Interviewer: What is the target, and where does the binder sit?

Designer: It is RsmG, a 16S rRNA methyltransferase from Geitlerinema sp. P-1104, possibly just one domain of it. A nanobody is modelled against a helix, the loop after it and a neighbouring strand. Every structure and binding effect here is computed, a prediction's judgement of the interface rather than a measurement.

Interviewer: Numbering runs sequentially along each chain, with no antibody scheme.

The target is: MLEFDFIEETTIPSLPSGMWEGNLPWPVTPRMEAEFQRFYDCVVQGNRRANLTRILEPMDFWEKHLWDSLRGVMPFLCDEMPLSAKPRVVDIGTGGGFPGIPLAIARPDWSLTLLDSTQKKVRFLQAAITRLQLSQVGAIAGRAETLGG

The starting nanobody is: QVQLQESGGGLVQAGGSLRLSCAASGRTFSNSAMGWFRQAPGKEREFVAAIGIAIIMIYDADSVKGRFAISRDNAKNTVYLQMNSLKPEDTAVYYCAASLSRRLRLKPEKYDYWGQGTQVTVSS

Modelled complex:
């Protein structure tokens, strides 16, 4: 029996669409919107077993966990990096995958490590990464005593 | 003001490893993006690797990708460059640099503070 066994669940609401455009450093494509929806589906299902977030209403989730997450990382991004660049990124204290998983969906060509000290949250993240086919993303339990590497 | 002091350079045989350290003093290290650059005789100073803050972003130059690894220890105010599988073409003076910007920086003119450099010589 899988602790996090994500299924196609038709009762999960749709996220808003068409509200992204013009506010991010990358265009939001139909692929990205579909992947954000699948991530939201994982969070809704996973939150029943792990205390990932209190914010599950689709408009609130979109605004707080997707849109604000991506906007919040913009001050730390390199504006000199060509679009072909493939940096490695570590999201410390990622929780339910914020901002790490939204960033990985926006930049599937980047390598990300999600770090959280809560073992159950890490197991959720590993299952979600597999479900979302995010092959360049890993999740690790632990604390960030030395950064990078 | 930030003062940067590199150490760990030296002579090494091809295929060998070195670990460079850069100790920072002065301003809070944890608020600065850090980089390593190198300069061989007669060449322009070139980017090697950089590491950011908050969301820890790491970017390595193509010439060293998979061989070098940048890291930082904010408790010790130190940035490191682990250099593996060294080649004669890695021979250069290696410089640590710090930026007042919170953004990851790849261009030398975007860095505000520089160390004096440490010589790395790789023999064939």
């Amino acid at each position: 029996m899988l602790e996090f066994d994500f299924i196609e669940e038709t009762t999960i609401p749709s996220l808003p669409s068409g509200m992204w455009e013009g506010n991010l450093p990358w265009p939001v494509t139909p692929r990205m919107e579909a992947e954000f929806q699948r991530f939201y589906d994982c969070v809704v299902q996973g939150n029943r077993r792990a205390n990932l977030t209190r914010i599950l209403e689709p408009m609130d989730f979109w605004e707080k966990h997707l849109w604000d997450s991506l906007r919040g990382v913009m001050p730390f991004l390199c504006d000199e990096m060509p679009l072909s660049a493939k940096p490695r990124v570590v999201d410390i204290g990622t929780g339910g995958g914020f901002p790490g998983i939204p960033l990985a969906i926006a930049r599937p060509d980047w390598s990300l490590t999600l770090l959280d000290s809560t073992q159950k949250k890490v197991r959720f993240l590993q299952a979600a990464i597999t479900r979302l086919q995010l092959s360049q993303v890993g999740a690790i339990a632990g604390r960030a005593e030395t950064l990078g590497g | 003001q930030v003062q940067l002091q590199e150490s760990g350079g030296g002579l090494v045989q091809a295929g060998g490893s070195l670990r460079l350290s850069c100790a920072a003093s002065g301003r809070t290290f944890s608020n600065s993006a850090m980089g390593w650059f190198r300069q061989a005789p007669g060449k322009e100073r070139e980017f090697v690797a950089a590491i950011g803050i908050a969301i820890i972003m790491i970017y390595d130059a193509d010439s060293v990708k998979g061989r070098f690894a940048i890291s930082r220890d904010n408790a010790k105010n130190t940035v490191y460059l682990q250099m593996n599988s060294l080649k004669p073409e890695d021979t250069a003076v290696y410089y640590c640099a710090a930026s007042l910007s919170r953004r990851l920086r790849l261009k030398p003119e975007k860095y505000d503070y520089w160390g004096q450099g440490t010589q790395v010589t790789v023999s064939s």

What do the binder mutations G52->T, I56->E and M57->I do in CDR2?

Designer: Predicted affinity is higher, so this variant becomes the parent, the design that further mutations build on. T52 rests against the target's helical F76, where glycine has no steady contact. Position 56 keeps its backbone hydrogen bond to target V90 and trades L147 for I92. I57 retains target P87 and exchanges L77, V89 and W110 for F76. The three mutations share the credit.

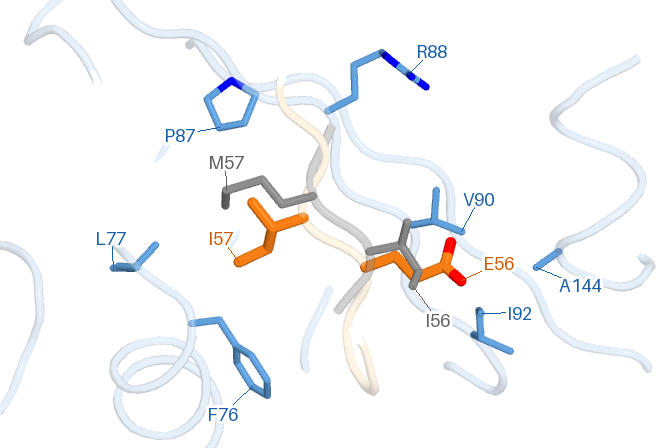
M57->I and I56->E near target F76, P87, V90 and I92, with old side chains gray, new ones orange and target residues blue. Here and below, any dashes link polar atoms that lie close in one sampled model; only those that persist from model to model count as bonds in the text.

Interviewer: What about T52->P, I58->V and Y59->W, also in CDR2?

Designer: That variant is far inferior by the score. In the parent, T52 meets target F76, I58 pairs with the strand at R88, and Y59 lies against the loop's M81, P82 and A85. The variant cannot be placed reliably, so its contacts are unknown.

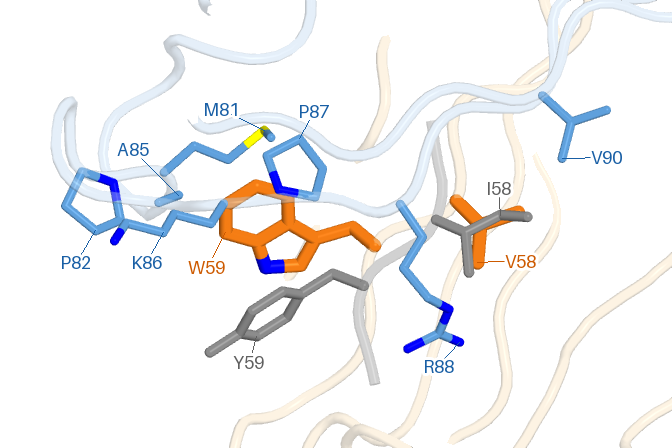
Y59->W and I58->V beside target M81, P82, A85 and R88.

Interviewer: And I55->T and Y59->F, with L106->D in CDR3?

Designer: Predicted affinity is far lower, and no dependable complex emerges. The parent's I55 touches target F76 and V89, a greasy patch that may suit threonine poorly. Y59 loses its hydroxyl, and aspartate at 106 would bring negative charge beside target E80. Any of these could matter.

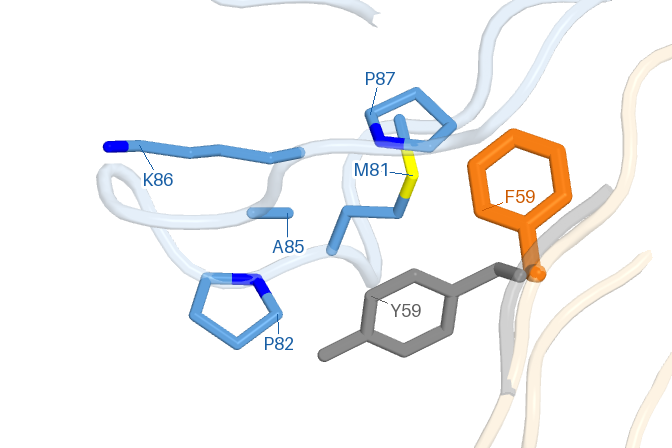
Y59->F, laid onto the parent's pose, near target M81, P82 and A85.

Interviewer: How do R102->P and K110->Y fare in CDR3?

Designer: The pair is superior by the score and carries forward. P102 keeps arginine's contact with target F76 but gives up P75, while Y110 leans on E80, which lysine only grazes. Proline may stiffen CDR3 and tyrosine may add useful surface, but their effects aren't separated.

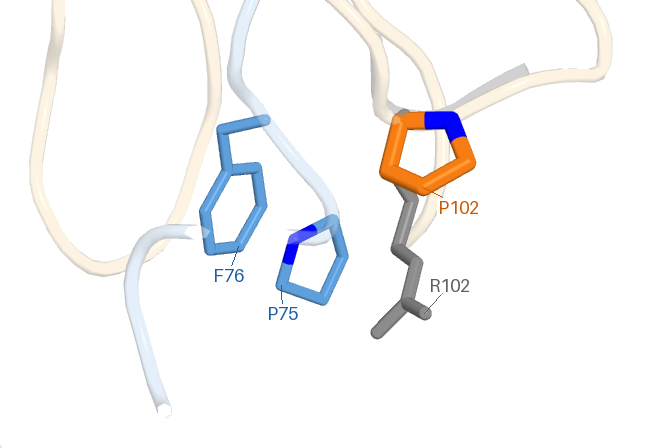
R102->P beside target P75 and F76.

Interviewer: What does I53->A do alone in CDR2?

Designer: It gives higher predicted affinity and joins the parent. Both side chains merely brush target F76, and binder E56 loses some packing against V90, so the contacts don't explain the gain.

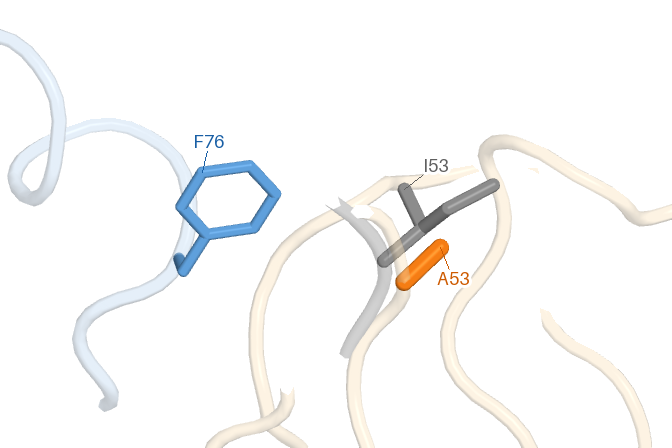
I53->A next to target F76.

Interviewer: Back in CDR3, what about R103->L with L106->I?

Designer: By the score, it is far inferior. R103 hydrogen-bonds to the backbone of target L77, which leucine's side chain cannot do, although it touches L77 and F76. I106 keeps the backbone bond to target E80 but loses M81. Either loss might be responsible.

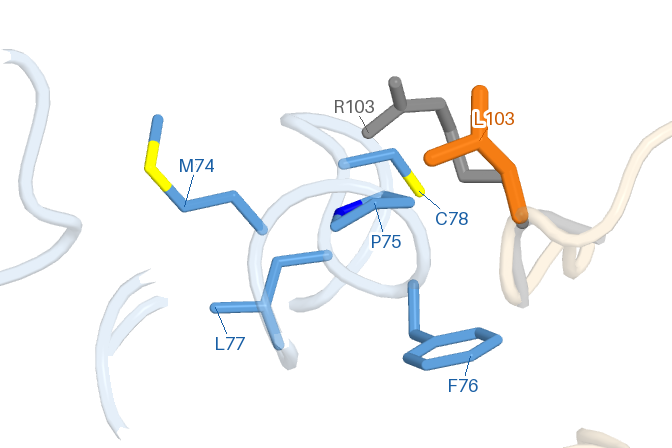
R103->L near target F76, L77 and C78.

Interviewer: And A54->L with I55->T in CDR2?

Designer: Predicted affinity is much lower, with no trustworthy placement. A54 only skims target F76 and I92, while I55 nestles against F76 and V89. Both variants containing T55 fare badly, suggesting a need for hydrophobicity there, but neither isolates it, and leucine could crowd position 54.

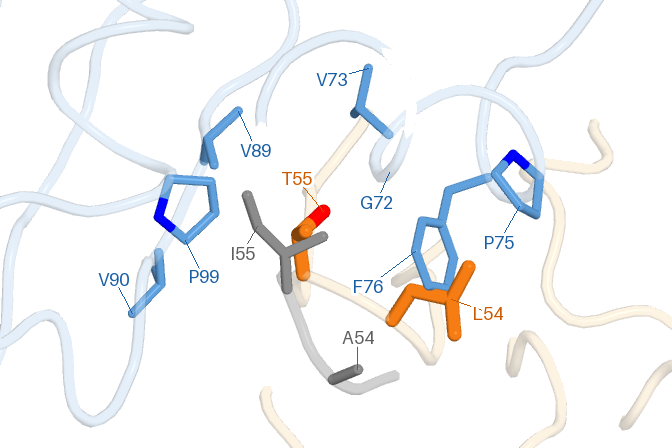
A54->L and I55->T, laid onto the parent's pose, near target V73, F76 and V89.

Interviewer: What happens with I57->V in the same loop?

Designer: It is inferior by the score. Isoleucine sits against target P87, whereas valine, one carbon smaller, hardly reaches its neighbours. Binder I55 also shifts from target V89 to P99, and Y59 loses P87. The extra carbon probably helps fill this space.

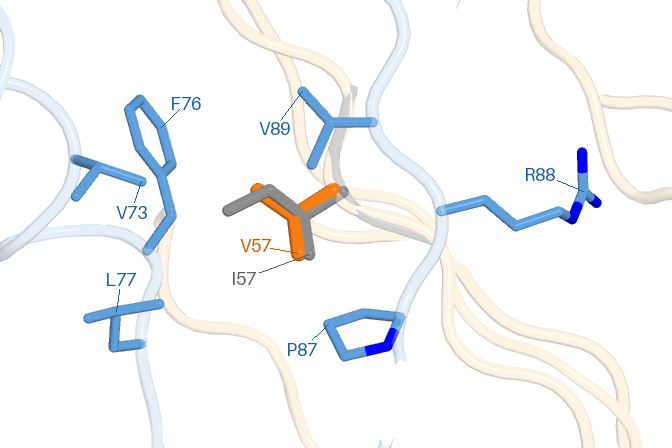
I57->V among target V73, F76, P87 and V89.

Interviewer: What about L106->R in CDR3?

Designer: Predicted affinity is far lower. Arginine adds a salt bridge and a hydrogen bond to target E80, but loses leucine's contact with M81, and binder Y59 loses M81 and P87. I106 also lacks the M81 contact, so nonpolar packing there may outweigh an added charge pair.

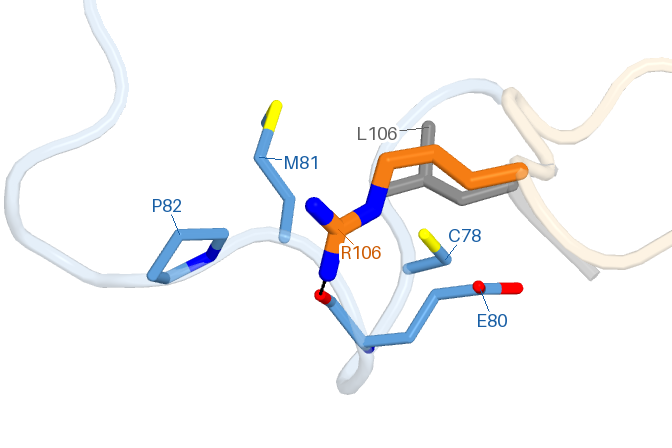
L106->R beside target E80 and M81.

Interviewer: How do E56->L in CDR2 and R103->A in CDR3 compare with the parent?

Designer: Together they are inferior by the score. L56 keeps the backbone pairing and the contact with target I92, adding packing on V90. A103 loses target L77 and forms a backbone bond with P75 instead. Removing arginine may again be costly, though it is again not the only mutation.

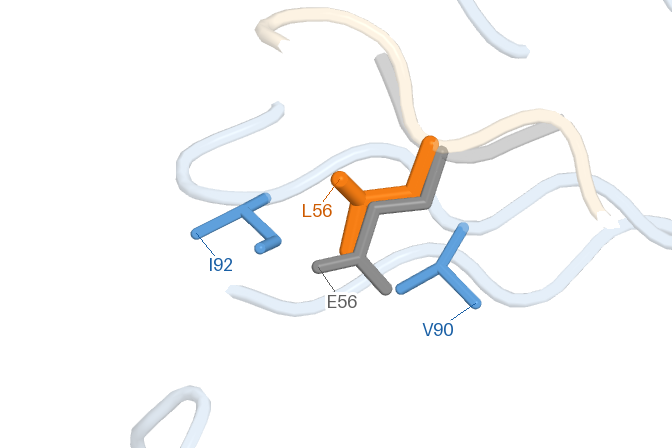
E56->L beside target V90 and I92.

Interviewer: And I58->Y in CDR2?

Designer: The variant has much lower predicted affinity. Tyrosine preserves the backbone bond and packing with target R88 and adds V90, so local contacts offer no explanation. Elsewhere, binder K107 loses its backbone bond to target E80, hinting that the bulkier ring disturbs the overall seating.

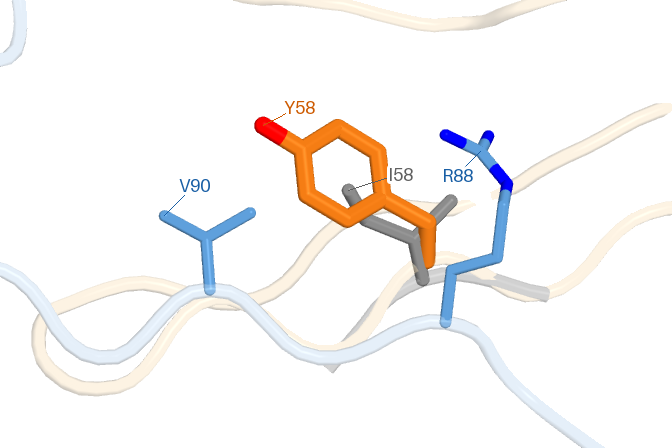
I58->Y beside target R88 and V90.

Interviewer: What does R105->Y do in CDR3?

Designer: It makes the design far inferior by the score. Arginine forms salt bridges with D79 and E80 in the target's loop. Uncharged tyrosine gives up both and lies against C78, which suggests that the positive charge matters.

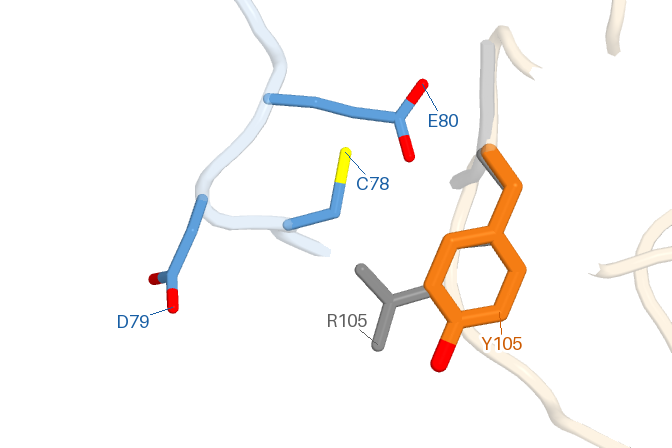
R105->Y near target C78, D79 and E80.

Interviewer: And R105->F?

Designer: Predicted affinity is far lower here too. Phenylalanine touches target C78 and E80 but cannot form the salt bridges. With either ring, binder L104 loses C78 and L106 loses M81, so arginine may also hold its neighbours in place.

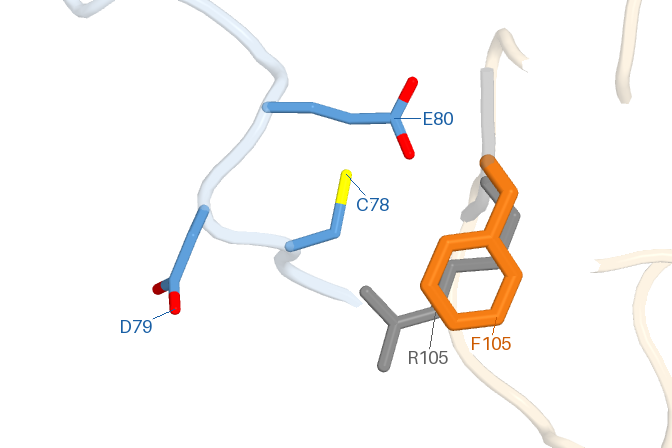
R105->F near target C78, D79 and E80.

Interviewer: Next door, what about L104->A?

Designer: Predicted affinity is essentially unchanged, and the parent keeps leucine. Alanine loses target M81 but retains the C78 contact and the backbone bond to F76. This position seems to contribute mainly through its backbone, though new hydrogen bonds from binder Y59 and R103 may compensate.

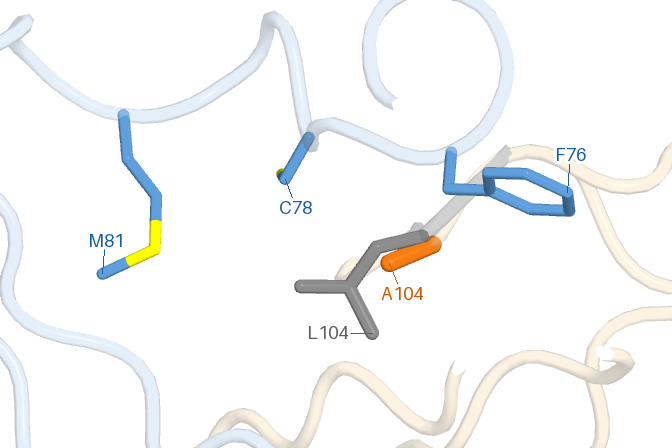
L104->A beside target F76, C78 and M81.

Interviewer: How does T52->V fare in CDR2?

Designer: It is far inferior by the score, with no reliable bound arrangement. Threonine rests on target F76, and valine is nearly the same size, with a methyl replacing the hydroxyl. That hydroxyl may support CDR2's shape, but the contacts don't show it.

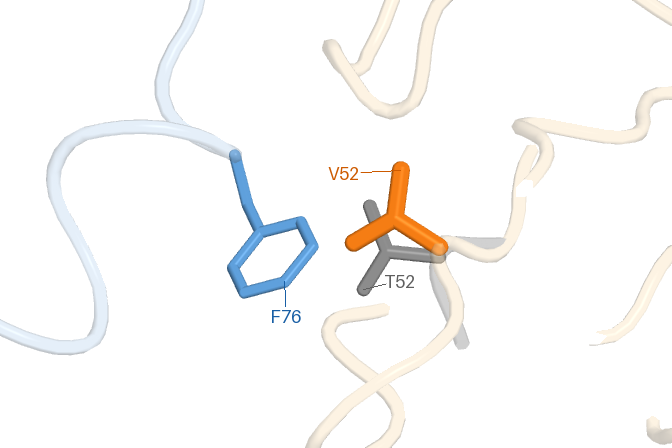
T52->V next to target F76.

Interviewer: What about E56->D and I58->T in CDR2, with K107->A in CDR3?

Designer: Predicted affinity is much lower, and the binder's position becomes uncertain. In the parent, these residues hydrogen-bond through their backbones to target V90, R88 and E80, respectively. Aspartate generally suits strands poorly, and the smaller side chains may lose packing, but no single cause can be picked out.

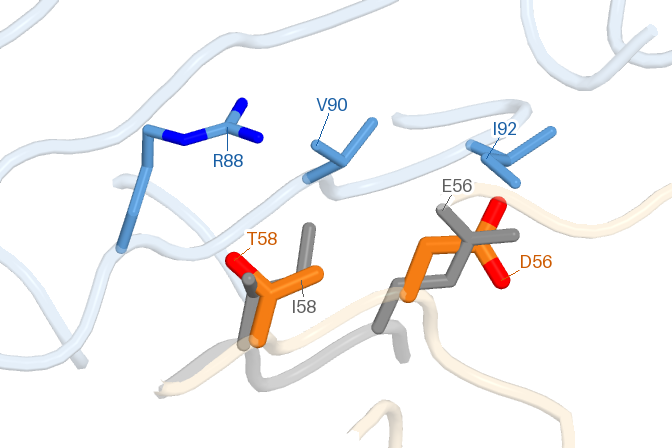
E56->D and I58->T, laid onto the parent's pose, near target R88, V90 and I92.

Interviewer: Which design is best overall?

Designer: The one carrying G52->T, I53->A, I56->E, M57->I, R102->P and K110->Y. Its predicted affinity is far higher than the starting nanobody's, and its interface is modelled confidently.

Its sequence is: QVQLQESGGGLVQAGGSLRLSCAASGRTFSNSAMGWFRQAPGKEREFVAAITAAIEIIYDADSVKGRFAISRDNAKNTVYLQMNSLKPEDTAVYYCAASLSPRLRLKPEYYDYWGQGTQVTVSS

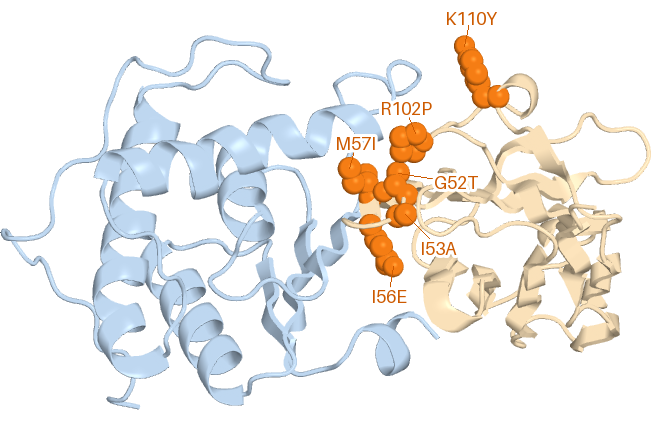
The final complex, with the target pale blue, the binder pale orange and side chains that differ from the start as orange spheres.

Interviewer: So what does this target want from a binder?

Designer: The predictions favor a CDR2 whose backbone at 56 and 58 pairs with target V90 and R88. Around that pairing, they favor isoleucines at 55, 57 and 58, threonine at 52 against target F76, and a small alanine at 53, with Y59 covering the target's loop.

In CDR3, they favor arginine at 105 facing target D79 and E80, leucine at 106 reaching M81, and probably arginine at 103 bonding to the backbone of L77. P102 and Y110 help as a pair, and 104 tolerates a smaller side chain.

They disfavor aromatic rings at 105, tyrosine at 58, arginine at 106, and valine at 52 or 57. Even a conservative swap, or one that adds contacts, can lower predicted affinity, so each mutation needs judging across the whole interface.